Target, an amidase from Haloechinothrix (possibly just one domain of it): MSTLSELTCLVLGRPGPHASEEQLAGYFEKVATVHNRLAKEARTVTERETELALAGRIRDRAARLSASAMPVVASH

Starting binder, a nanobody numbered sequentially along its chain: EVQLVESGGGLVQAGESLRLSCAASGSVENIYLMGWYRQPPGKQREGVAAILPDDDANYAESVKGRFAISKANAKNTVYLQMNSLRPEDTAVYYCKVITRSGSYWGQGTQVTVSS

A model of the two together, with the target as the first chain:
Amino acid sequence: MSTLSELTCLVLGRPGPHASEEQLAGYFEKVATVHNRLAKEARTVTERETELALAGRIRDRAARLSASAMPVVASH
Amino acid sequence: EVQLVESGGGLVQAGESLRLSCAASGSVENIYLMGWYRQPPGKQREGVAAILPDDDANYAESVKGRFAISKANAKNTVYLQMNSLRPEDTAVYYCKVITRSGSYWGQGTQVTVSS
């Protein structure tokens, strides 16, 4: 499966509106990883930096969700 | 691309303290989160504490008031000060670091708290 096809599959499988913050953080980490791979496949410096910037913004969001999930994660 | 080196685990008595350290090296540009998770025996890994770039710290309810997370930005190192330890704090503790390039986990360090 190509990297772009993987991204399409992830977007189509986005967690629903009732997903926990931890589930959503995991989703965004997966999406960011695909953008990191697109950066590695990039043919120009500009394209590479664009994909790295996207990956970074998505990982920043995942980090904030992971941090806010800390008080809730301990059930079970 | 990022390497994490954990230290500070061990065997202690209930009521004692431990301090965990995790040093990140390699491509550590743009750290978005440094945090600690733990996996108690026979249970799922759970969040313990995380610190964001603006020094905002978040804690699991079960450790609030007893544990303190901090970081040394110049060393790309995160610490977990664990006070008033209880047997239920027994777990393998993992550090996690999120950077622009990925999410990285340490190897884990055992903390055992005997009664």

The site is mostly helical, taking in target E29 and N36, the stretch from G56 to A67, and a loop beginning at M70. The nanobody meets it with all three CDRs and framework Y37. Nothing here has been tested at the bench: the structures and all changes in binding are computed.

## Step 1: N58L/Y59N

In the binder's CDR2, N58 rests against target A67 and M70, while Y59 grazes M70 and P71. In this model, N58L/Y59N appears to leave the binder far worse at binding. No reliable pose emerges, so the contacts cannot tell us which substitution is responsible.

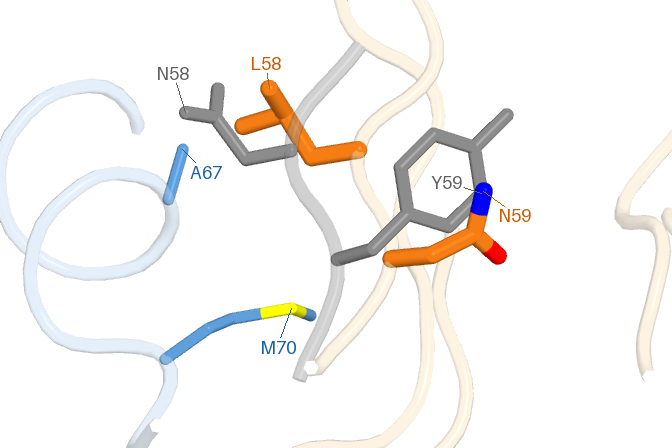
N58L/Y59N by target A67 and M70, with old side chains gray, new ones orange and target residues blue. Each close-up shows one of several predicted models, with close polar atoms joined by dashes; the text follows the consensus of the predictions, so the two can differ.

## Step 2: Y32L/S101R

Y32 in CDR1 hydrogen-bonds to the target's G56 backbone and lies against G56, R59 and D60. S101 in CDR3 only brushes target N36 and R59. The variant is predicted to bind much less avidly than the starting design. Its placement is uncertain. Leucine cannot make the tyrosine's hydrogen bond, and the new arginine might repel target R59.

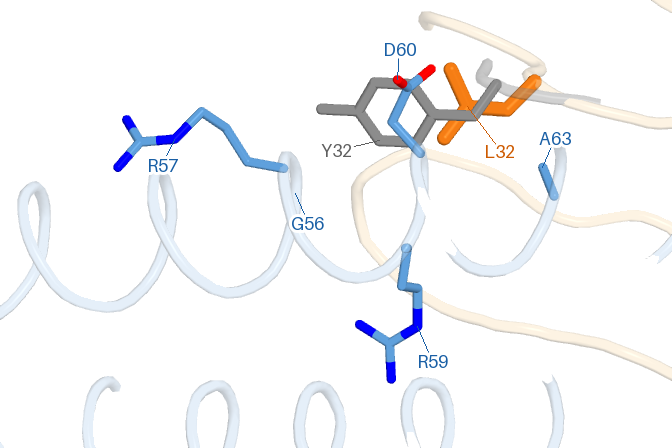
Y32L near target G56, R59 and D60.

## Step 3: K96E/S103G

In CDR3, K96 forms a salt bridge with target E29, and S103 hydrogen-bonds to E29 and R59. With K96E/S103G, predicted affinity falls sharply. The model finds no convincing complex, plausibly because E29 now faces a like charge and also loses the serine hydroxyl.

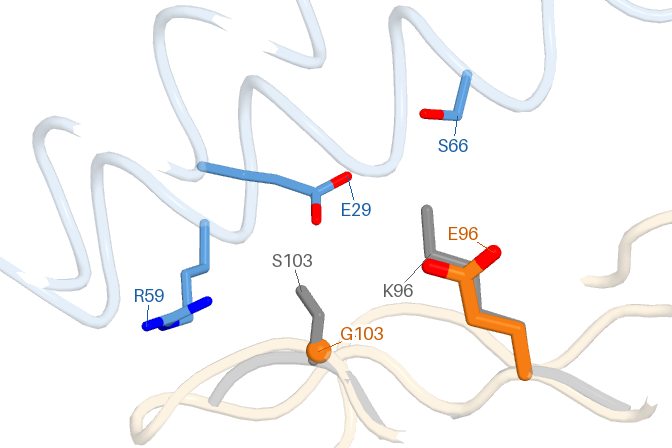
K96E/S103G laid onto the earlier pose, by target E29, R59 and S66.

## Step 4: Y32D/G102S

Y32 still lies on the target helix around G56 and D60, and G102 in CDR3 skims N36 and R59. Put simply, Y32D/G102S is expected to make the binder stick far less tightly. There is no dependable pose to inspect, though aspartate near target D60 could be repelled, and serine may restrict a turn that glycine allows.

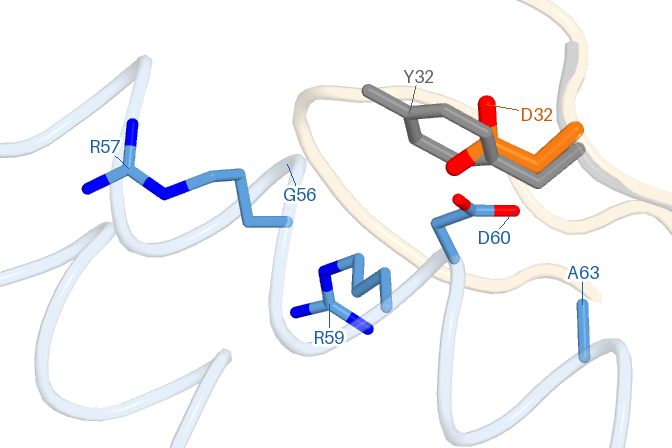
Y32D laid onto the earlier pose, near target G56, R59 and D60.

## Step 5: N58R/S103N

N58 touches target A67 and M70, and S103 hydrogen-bonds to E29 and R59. As a result of N58R/S103N, the binder gains predicted affinity, and this becomes the best design so far.

R58 keeps the old contacts and also reaches target V73. N103 retains the hydrogen bonds and packs against E29. Binder A50 loses touch with A67, but binder A57 and Y59 now pair backbone to backbone with target A74 and V72, and Y59 also leans on V72. Arginine's long aliphatic stem may help hold this loop alongside CDR2, although the two substitutions are not tested separately.

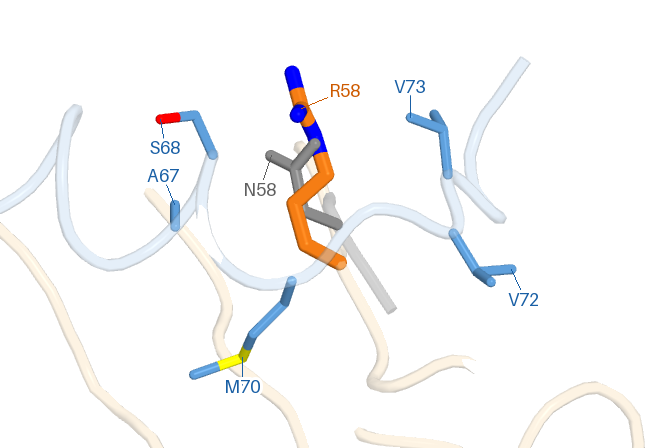
N58R among target A67, M70, V72 and V73.

## Step 6: R58L/K96N

R58 lies across target A67, M70 and V73, while K96 pairs with E29. In this model, R58L/K96N looks far worse at binding than the step 5 design. No trustworthy pose results. Asparagine cannot supply the salt bridge, and leucine has less reach than arginine, so either could matter.

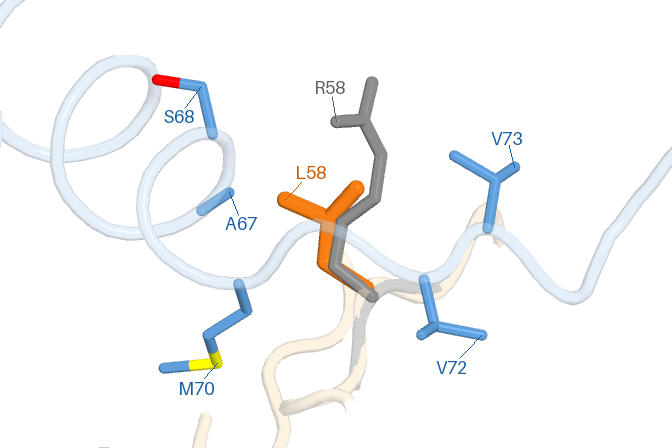
R58L laid onto the earlier pose, by target A67, M70 and V73.

## Step 7: N30S/I98L

N30 in CDR1 has no lasting contact with the target, whereas I98 in CDR3 sits against R59 and A63. The N30S/I98L variant is likely to bind much less avidly than the best design so far. The model cannot place it with confidence. Isoleucine's particular branching may suit this helix face, but an indirect effect of N30S on CDR1 is also possible.

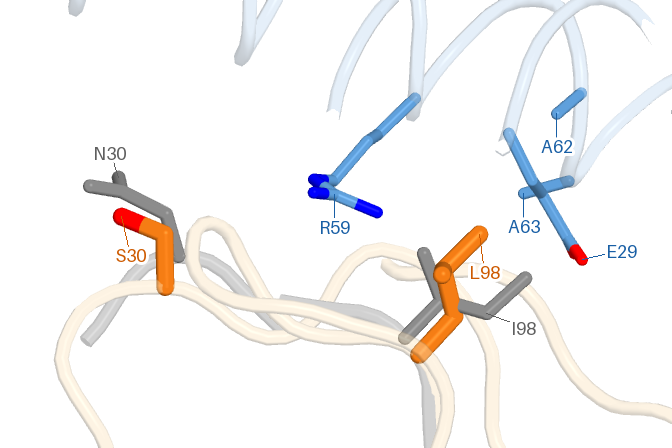
N30S/I98L, with target R59 and A63.

## Step 8: A50L/R58P

Both A50 and R58 in CDR2 touch target M70, and R58 also covers A67 and V73. With A50L/R58P, computed affinity drops steeply. The complex is poorly defined. Proline could distort the strand that pairs with the target loop, and leucine could crowd M70.

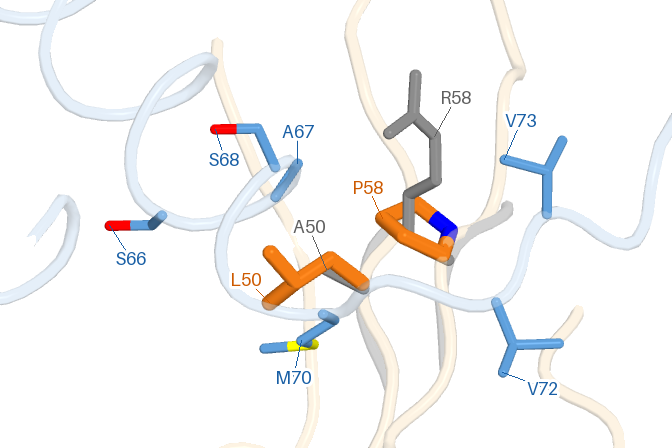
A50L/R58P laid onto the earlier pose, by target A67, M70 and V73.

## Step 9: D56S/R100V

D56 in CDR2 grazes target V73. R100 in CDR3 rests on G56 and makes a backbone hydrogen bond to N36. Put simply, the binder is predicted to stick less tightly with D56S/R100V.

S56 has no stable contact, and V100 keeps the N36 bond but no longer reaches G56. Binder R58 adds hydrogen bonds to the A67 and M70 backbones, evidently without making up the difference. The shorter side chain at 100 may be part of the cost.

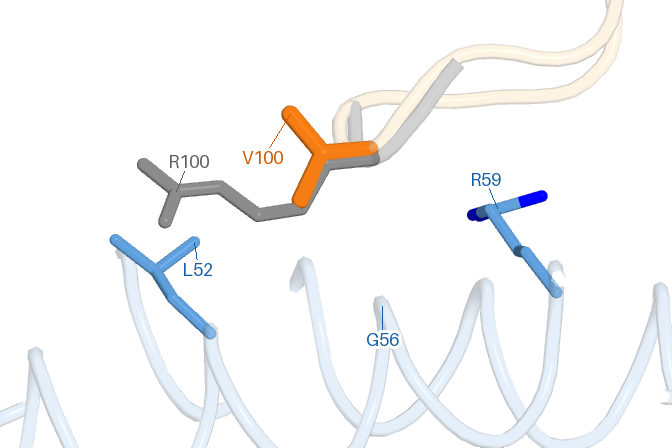
R100V near target G56 and R59.

## Step 10: Y32V/N103S

Y32 hydrogen-bonds to the target's G56 backbone and covers G56, R59 and D60. N103 packs against E29 and hydrogen-bonds to it and R59. As a result of Y32V/N103S, modelled affinity is gained, and this replaces the step 5 design as the best so far.

V32 trades the tyrosine's contacts for packing on target A63, and the restored S103 hydrogen-bonds only to E29. Binder R100 now forms a salt bridge with D60, perhaps because the ring is out of its way. So the tyrosine's hydrogen bond is dispensable here. Leucine and aspartate also removed the ring, but with other partners and before N58R, so the gain cannot be put down to size alone.

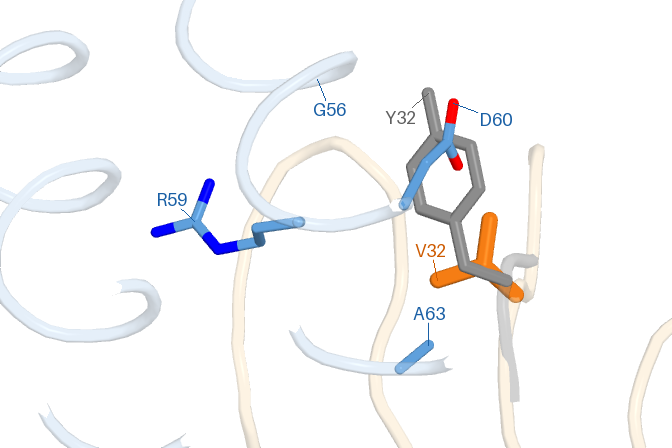
Y32V by target G56, R59, D60 and A63.

## Step 11: L33V/G102S

L33 in CDR1 packs against target A63, and G102 just brushes R59. In this model, L33V/G102S appears to leave the binder much worse at binding than the step 10 design. No clear pose forms. Valine may fall short of A63, though G102S is also shared with the poor result in step 4.

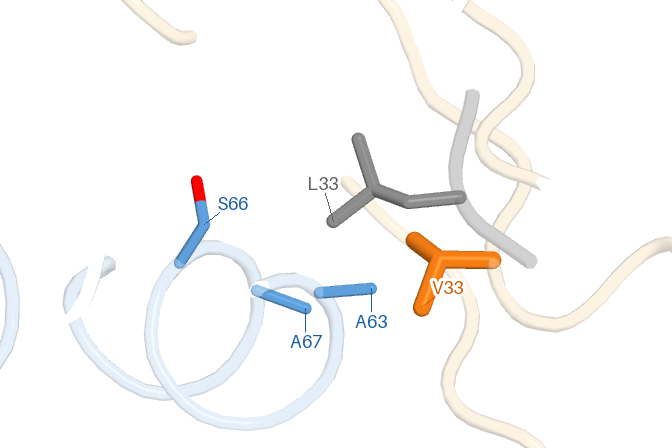
L33V near target A63, S66 and A67.

## Step 12: I98S/S103F

I98 covers target R59 and A63, and S103 hydrogen-bonds to E29. This variant is expected to bind far less avidly than the best design so far. S98 loses the packing and only grazes E29, while F103 lies against E29 without a hydrogen bond. The likely trouble is a polar group where nonpolar packing was, together with a nonpolar ring beside a charge.

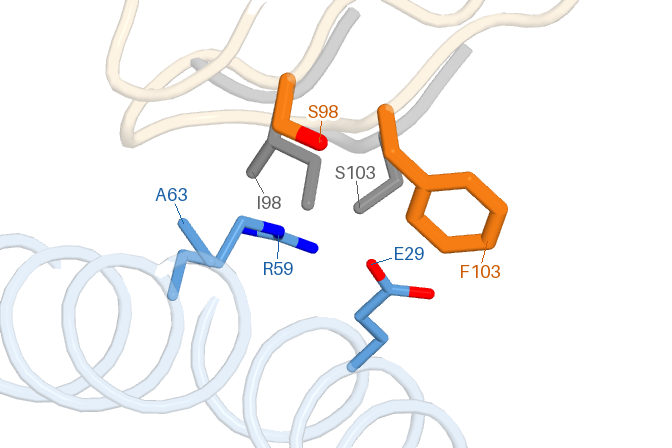
I98S/S103F by target E29, R59 and A63.

## Step 13: A50S/S101P

A50 touches target M70, and the backbone of S101 hydrogen-bonds to R59. With A50S/S101P, predicted affinity falls. Yet S50 still touches M70, and P101 keeps its bond and adds one to N36. Binder R100 gains packing on D60, and S103 a bond to R59. These contacts do not explain the decline.

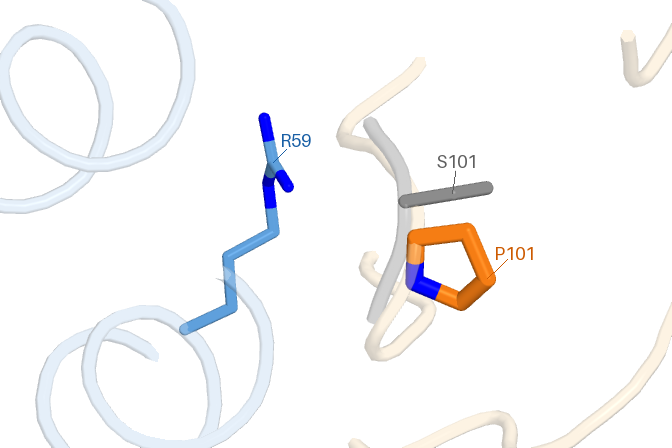
S101P beside target R59.

## Step 14: R58T/G102R

R58 spans target A67, M70 and V73, while G102 sits at the edge of R59. Put simply, R58T/G102R should make the binder stick much less tightly, by the model's prediction. The pose is unresolved. Threonine may be too short to span that patch, and arginine at 102 would bring positive charge close to R59.

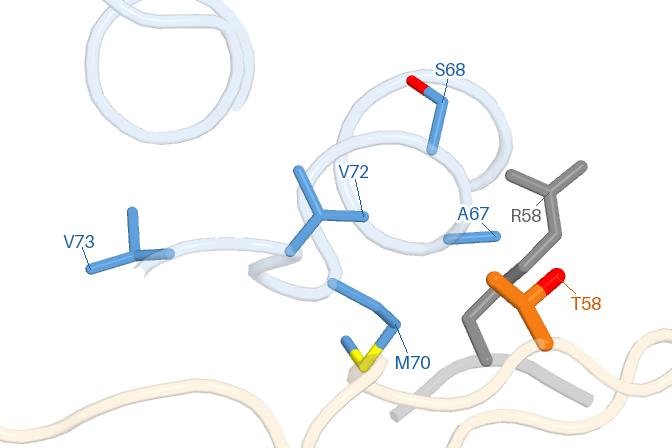
R58T by target A67, M70 and V73.

## Step 15: A57W/S101T

A57 in CDR2 pairs backbone to backbone with target A74, and the S101 backbone bonds to R59. As a result of A57W/S101T, a great deal of predicted affinity is lost.

T101 keeps its bond, but W57 pairs with V73 instead. Binder R58 loses V73, and Y59 loses both its V72 backbone bond and its A74 packing. New contacts, from binder Y37 to S66 and binder L52 to R64, do not compensate. The bulky tryptophan probably pushes the target loop out of register.

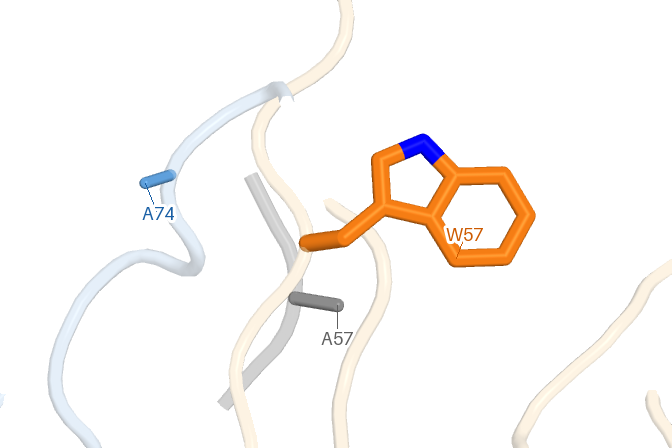
A57W beside target A74.

## Step 16: A50V/R58F

A50 contacts target M70, and R58 contacts A67, M70 and V73. In this model, A50V/R58F appears to leave the binder worse at binding. V50 touches both A67 and M70, while F58 keeps A67 and V73 but misses M70. Binder S103 gains a bond to target R59, but R100 loses its backbone bond there, and binder Y59 slips off A74. A rigid ring may follow the loop less well than flexible arginine.

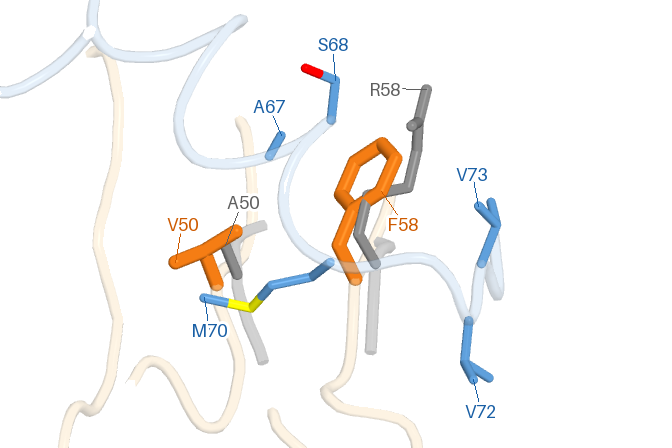
A50V/R58F among target A67, M70 and V73.

## Step 17: G102Y/S103Q

G102 skims target R59, and S103 hydrogen-bonds to E29. The G102Y/S103Q variant is predicted to bind less avidly than the best design so far.

Y102 only brushes K40 and R59, and Q103 packs on E29 without the hydrogen bond. Binder K96 leaves E29 for a salt bridge with target E22 and a hydrogen bond to S66, and binder Y37 also bonds to E22. The larger side chains seem to shift the binder into a less favorable arrangement.

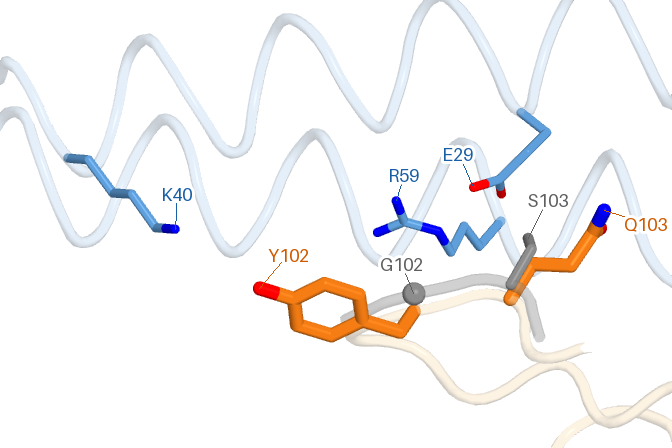
G102Y/S103Q near target E29, K40 and R59.

## Step 18: I98D/R100N

I98 rests on target R59 and A63. R100 touches G56, bonds through its backbone to R59 and forms the salt bridge with D60. With I98D/R100N, computed affinity falls heavily. No credible pose remains, presumably because the pair removes both nonpolar packing and the charge that complements D60.

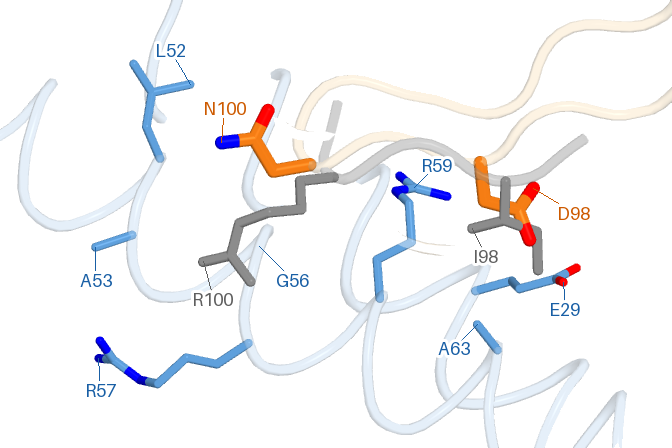
I98D/R100N by target G56, R59 and A63.

## The best design and what the target wants

The best design comes from step 10 and is predicted to bind far better than the start. Since position 103 returns to serine, its net change is Y32V/N58R.

Final sequence: EVQLVESGGGLVQAGESLRLSCAASGSVENIVLMGWYRQPPGKQREGVAAILPDDDARYAESVKGRFAISKANAKNTVYLQMNSLRPEDTAVYYCKVITRSGSYWGQGTQVTVSS

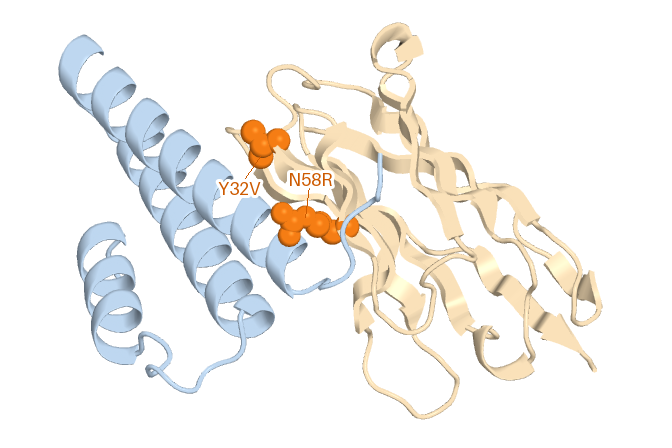
The final complex, target pale blue and binder pale orange, with side chains that differ from the start as orange spheres.

Every step changes two residues, so preferences at single positions are inferences. On the target helix, the predictions favor nonpolar side chains around A63 and A67, supplied by binder V32, L33, L52 and I98. Shape seems to matter too, since even the pairs containing L33V or I98L fare badly. Beside this patch they favor positive charges, with K96 facing target E29 and R100 facing D60, and a small hydrogen-bonding residue at 103.

Along the target loop, they favor long, flexible R58 across A67, M70 and V73, with binder Y37 and a small A50 against M70. Binder A57 and Y59 pair with the A74 and V72 backbones, and framework E61 and K64 also touch V72.

The predictions argue against removing either positive charge, putting a polar residue at 98, adding bulk at 57 or 103, or replacing G102. Above all, they favor keeping CDR2 in register with the loop and CDR3 anchored on E29, as new contacts elsewhere do not make up for disturbing either.